Mutations in an antibody Fv designed against a Pseudomonas MarR family transcriptional regulator

Target sequence: MAKSSGTQPKLSKVQANVMLWLSQGWDAHVPHGSVVEINGKHICNTATLHALEKAGLVAKEQSGLWTSTPEGKKLSPSYQEMDRE

Starting Fv, with heavy (HC) and light (LC) chains each numbered sequentially: VH: DVQLQESGPSLVKPSQTLSLTCSVTGDWIDVKPSSWIRKFPGNRLEYMGYVLWIPMLDYNPSLKSRISITRDTSKNQYYLDLNSVTTEDTATYYCANVTLEYWGQGTLVTVSA VL: DIVLTQSPATLSVTPGNSVSLSCRASQSGWVTYHWYQQKSHESPRLLIKYIGYHNSGIPSRFSGSGSGTDFTLSINSVETEDFGMYFCQQQWQVRWTFGGGTKLEIK

All structures and binding effects here are computed predictions, not experimental measurements.

1. HC Y50R/P55E is predicted to bind far more weakly than the starting sequence. In that parent sequence, HC Tyr50 rests against target Trp26 and HC Pro55 grazes target Leu20. The mutant has no reliable modelled placement, perhaps because both mutations put charges beside hydrophobic side chains.

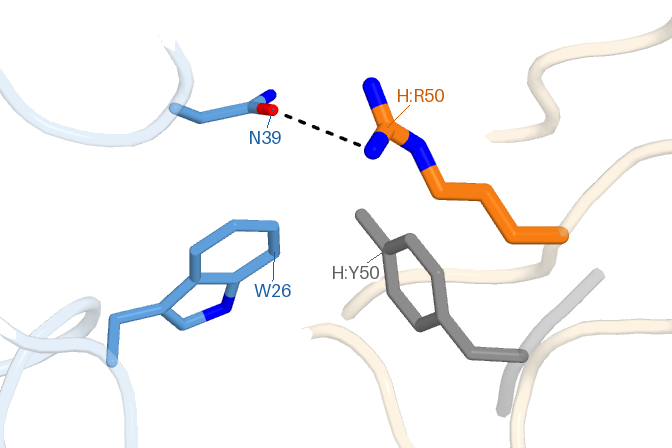
HC Y50R near target Trp26 and Asn39, with the old side chain gray, the new one orange and target residues blue. Each close-up shows one of several predicted models, with close polar atoms joined by dashes; the discussion ignores those that don't recur across predictions.

2. HC I54L with LC W30S/V31E/Q91T is expected to enhance affinity. HC Leu54 packs against target Leu20 and Trp21, whereas isoleucine only brushed the surface. LC Thr91 keeps a hydrogen bond to target Asn39 and adds one involving the backbone. LC positions 30 and 31 make little contact before or after. The Fv shifts, taking HC Tyr50 and Leu52 off target Trp26, so no single mutation can be credited. This mutant becomes the parent sequence.

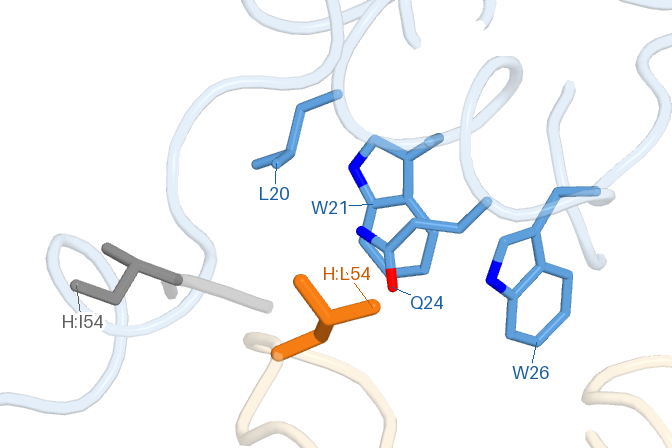
HC I54L near target Leu20, Trp21, Gln24 and Trp26.

3. HC L52M/V98G with LC Y53I is predicted to bind more weakly. HC Met52 gains packing on target Trp21, Gln24 and Trp26, but HC Gly98, lacking a side chain, gives up most of valine's contact with Trp26. LC Ile53 keeps target Leu65 and loses His29. These losses, with others as the Fv moves, may outweigh the gains.

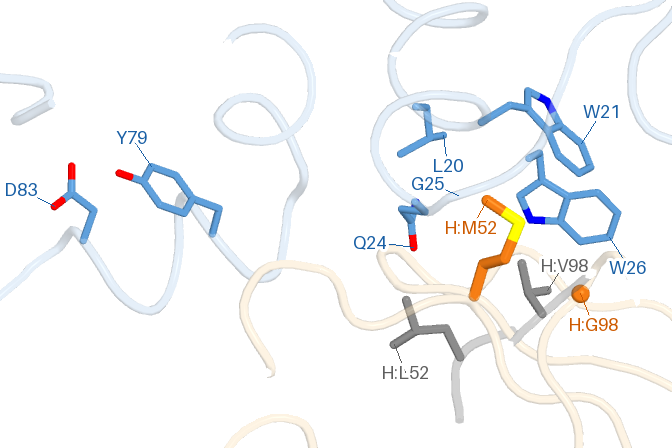
HC L52M/V98G near target Trp21, Gln24 and Trp26.

4. HC V98W/T99L with LC Y53F is expected to reduce affinity sharply, and no dependable complex emerges. HC Val98 and Thr99 both lie against target Trp26 in the parent sequence, where larger side chains may not fit. LC Phe53 removes only a hydroxyl from the ring contacting target His29 and Leu65.

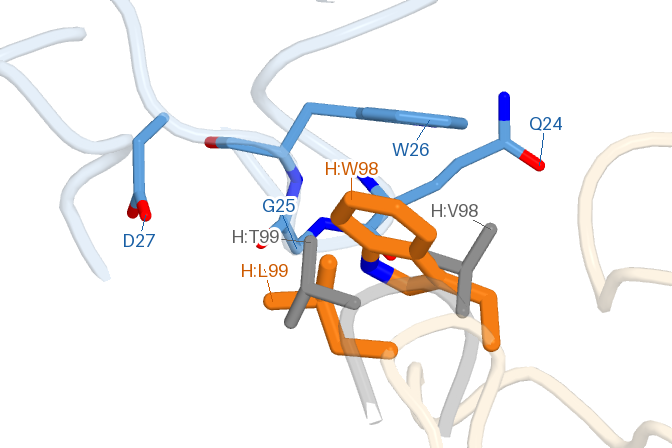
HC V98W/T99L near target Gly25, Trp26 and Asp27.

5. For HC K32R/M56L/V98G, much weaker binding is predicted, with no convincing pose. HC Lys32 has little contact to lose, but HC Met56 packs on target Trp21 and Lys41, and branched leucine may not reproduce its reach. Glycine again removes the HC Val98 side chain from target Trp26.

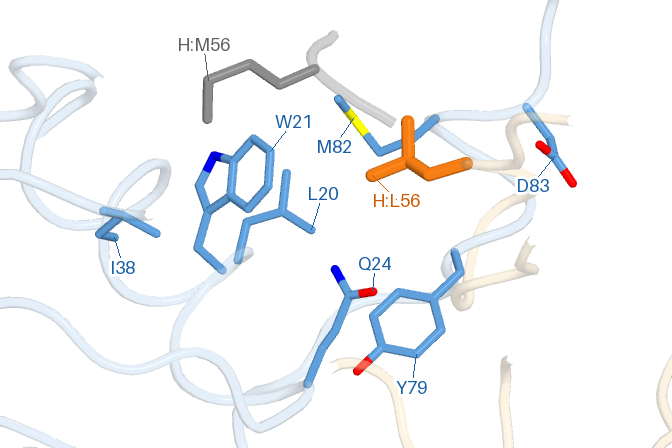
HC M56L near target Leu20, Trp21 and Gln24.

6. HC L52Y/P55L with LC S30T/T91D is expected to reduce affinity greatly. The model cannot place this mutant with confidence. It replaces HC Pro55, which lies on target Trp21, and LC Thr91, which hydrogen-bonds to target Asn39; the other two positions are only lightly engaged. Losing proline's rigidity or adding charge beside Asn39 could be responsible.

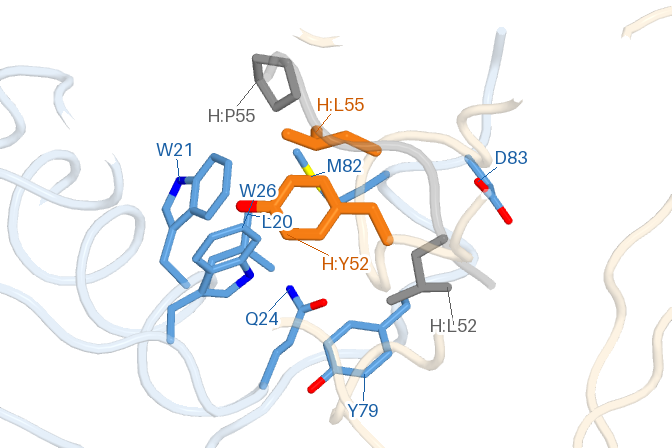
HC L52Y/P55L near target Trp21, Gln24 and Trp26.

7. HC Y50F with LC S30D/T32A/Y53K is predicted to bind more weakly. Without a hydroxyl, HC Phe50 loses the hydrogen bond to target Gln24 and packs on Trp26 instead. LC Asp30 approaches target Glu37, a probable repulsion, and LC Ala32 loses threonine's contact with target Asn39. LC Lys53 retains target Leu65 while trading His29 for Ser63.

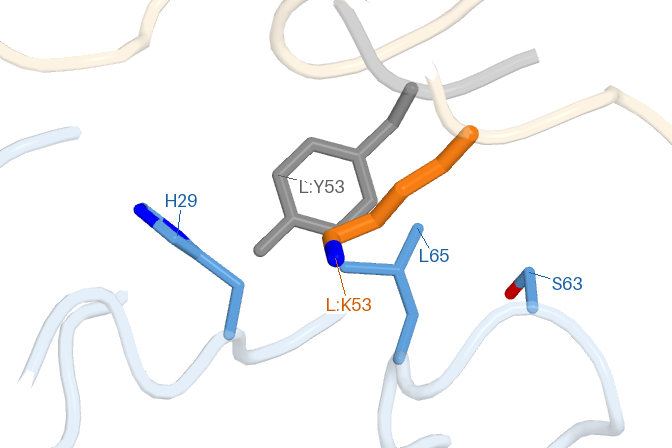
LC Y53K near target His29, Ser63 and Leu65.

8. HC Y50K with LC T32V/Y50N/T91S is expected to cause a large loss of affinity, and its placement is uncertain. In the parent sequence, HC Tyr50 hydrogen-bonds to target Gln24, while LC Tyr50 hydrogen-bonds to target Asp27 and packs on His29. All three LC positions also contact target Asn39. Asparagine is probably too short to replace tyrosine here, although the four effects cannot be separated.

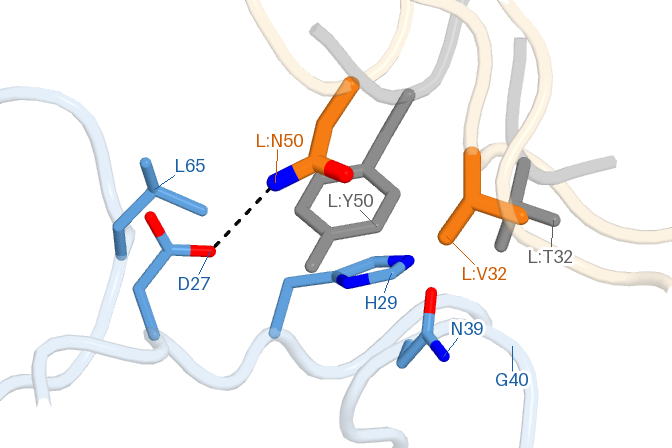
LC T32V/Y50N near target Asp27, His29 and Asn39.

9. HC V31N/L57R is predicted to bind more tightly. Neither new side chain makes a steady target contact, and HC Leu57's packing on target Trp26 is lost, so direct contacts do not explain the gain. It may come from a shift that returns HC Tyr50 and Leu52 to Trp26 and HC Asp30 to target Lys73, although HC Leu54 leaves target Leu20 and Trp21. This mutant is the new parent sequence.

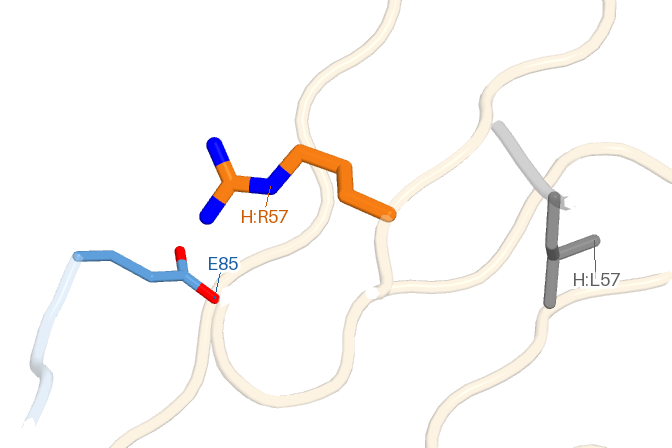
HC L57R near target Glu85.

10. LC Y50Q/Y53M is expected to reduce affinity severely and yields no trustworthy pose. The two tyrosines cover target His29 and Leu65, and LC Tyr50 also hydrogen-bonds to target Asp27. Flexible replacements probably cannot supply both the flat packing surface and the well-positioned hydroxyl.

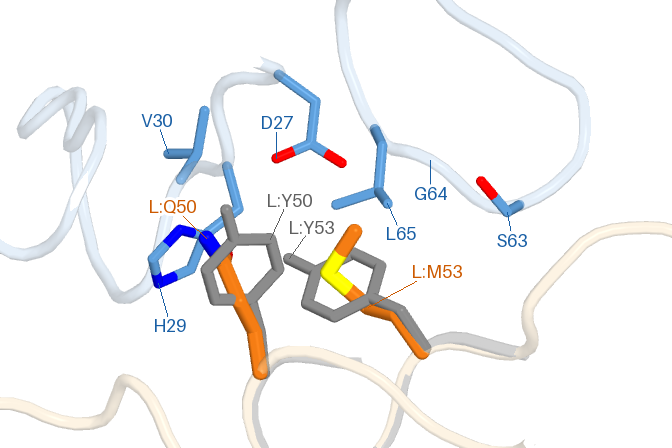
LC Y50Q/Y53M near target Asp27, His29 and Leu65.

11. HC I29Q/Y50N/L52V/V98E is predicted to bind far more weakly, with no well-defined complex. HC Ile29 packs on target Tyr79, and the other three original residues all contact target Trp26. Smaller, polar or charged replacements plausibly strip these aromatic rings of their hydrophobic partners.

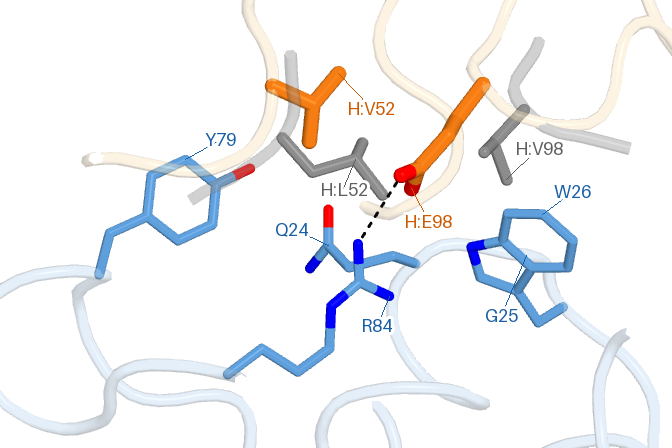
HC L52V/V98E near target Gln24, Gly25 and Trp26.

12. A large drop in affinity is expected for HC D30S/L52R/M56L with LC Y50I, which also lacks a reliable pose. HC Ser30 cannot keep aspartate's salt bridge to target Lys73, nor LC Ile50 tyrosine's hydrogen bond to target Asp27. HC Arg52 introduces charge where leucine meets target Trp26, and HC Leu56 alters the side chain against target Leu20 and Trp21. Any of these could contribute.

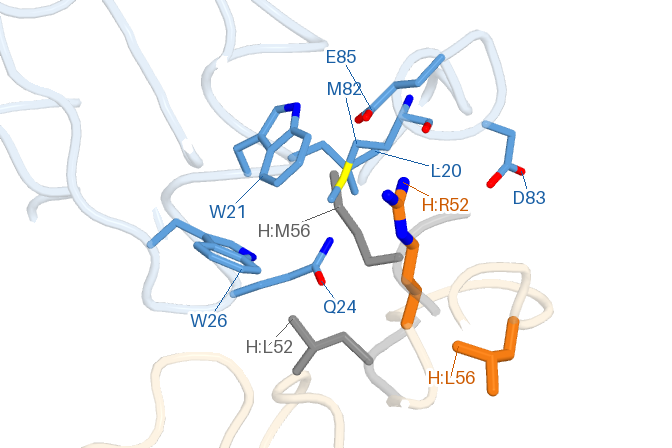
HC L52R/M56L near target Leu20, Trp21 and Trp26.

13. HC L52I/L54F is predicted to bind much more weakly. HC Ile52 loses leucine's packing on target Gln24 and Trp26, perhaps because it branches closer to the backbone. HC Phe54 reaches target Leu20 but gives up leucine's packing and backbone hydrogen bond with target Asp83. Contacts gained elsewhere as the Fv shifts apparently do not compensate.

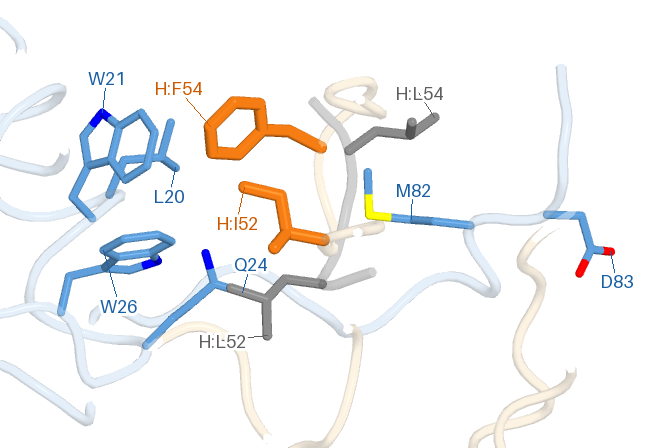
HC L52I/L54F near target Leu20, Gln24, Trp26 and Asp83.

14. HC L52M with LC Y53I/V94G is expected to enhance affinity. HC Met52 preserves packing on target Gln24 and Trp26, and LC Ile53 keeps target Leu65, adding Ser63 but losing His29 and Gly64. Whereas valine made no steady contact, LC Gly94 forms a backbone-to-backbone hydrogen bond with target Asn39, possibly through glycine's flexibility. LC Gln93 bonds likewise to target Gly40, and LC Trp96 hydrogen-bonds to Asn39, although LC Lys49 loses its salt bridge to target Asp27. Mutant 3 shares two of these mutations, suggesting that LC Gly94 or retaining HC Val98 matters, but the parent sequences also differ. All three mutations are carried forward.

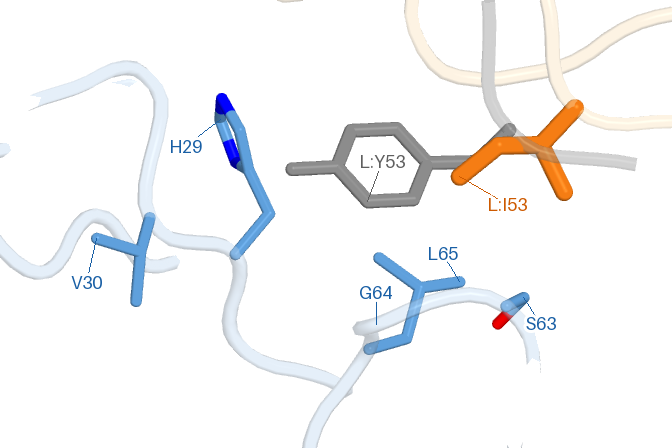
LC Y53I near target His29, Ser63 and Leu65.

15. HC Y50Q with LC Y50D/T91V/G94R is predicted to bind far more weakly, and no credible placement is found. HC Gln50 removes a ring from target Trp26, and LC Asp50 puts a negative charge where tyrosine hydrogen-bonds to target Asp27. LC Arg94 may disturb the backbone pairing with target Asn39, whereas LC Thr91 has little contact to lose.

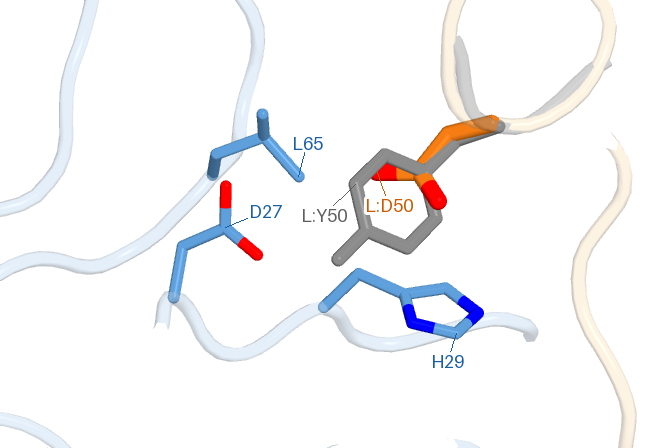
LC Y50D near target Asp27, His29 and Leu65.

Mutant 14 is the best design overall, with a confidently modelled interface and much tighter predicted binding than the starting Fv. It carries HC V31N/L52M/I54L/L57R and LC W30S/V31E/Y53I/Q91T/V94G.

Final sequence: VH: DVQLQESGPSLVKPSQTLSLTCSVTGDWIDNKPSSWIRKFPGNRLEYMGYVMWLPMRDYNPSLKSRISITRDTSKNQYYLDLNSVTTEDTATYYCANVTLEYWGQGTLVTVSA VL: DIVLTQSPATLSVTPGNSVSLSCRASQSGSETYHWYQQKSHESPRLLIKYIGIHNSGIPSRFSGSGSGTDFTLSINSVETEDFGMYFCQQTWQGRWTFGGGTKLEIK

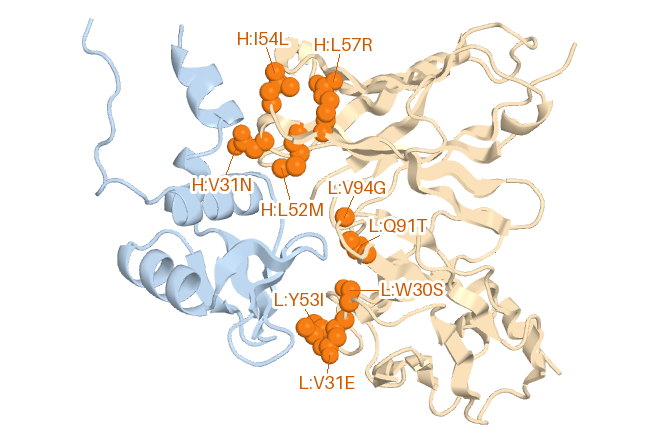
The final complex, with the target pale blue, the Fv pale orange and side chains differing from the start as orange spheres.

The predictions favor enclosing target Trp26 with aromatic HC Tyr50 and LC Trp96, compact HC Val98, and methionine or leucine at HC position 52. Nearby, they favor HC Met56 against target Leu20 and Trp21, HC Trp53 across target Gln24 and Pro77, and HC Trp28 on target Tyr79, although neither of these two tryptophans is varied. LC Tyr50 suits the target's Asp27, His29 and Leu65 patch by combining a ring with a hydrogen-bonding hydroxyl, while LC position 53 can be isoleucine. At target Asn39 and Gly40, the best model uses backbone pairing, with glycine at LC position 94.

The predictions disfavor replacing either Tyr50, HC Met56 or HC Val98, placing charge against target Trp26, and bringing acidic side chains near target Asp27 or Glu37. Because every mutant combines several mutations, these preferences for individual positions remain inferences.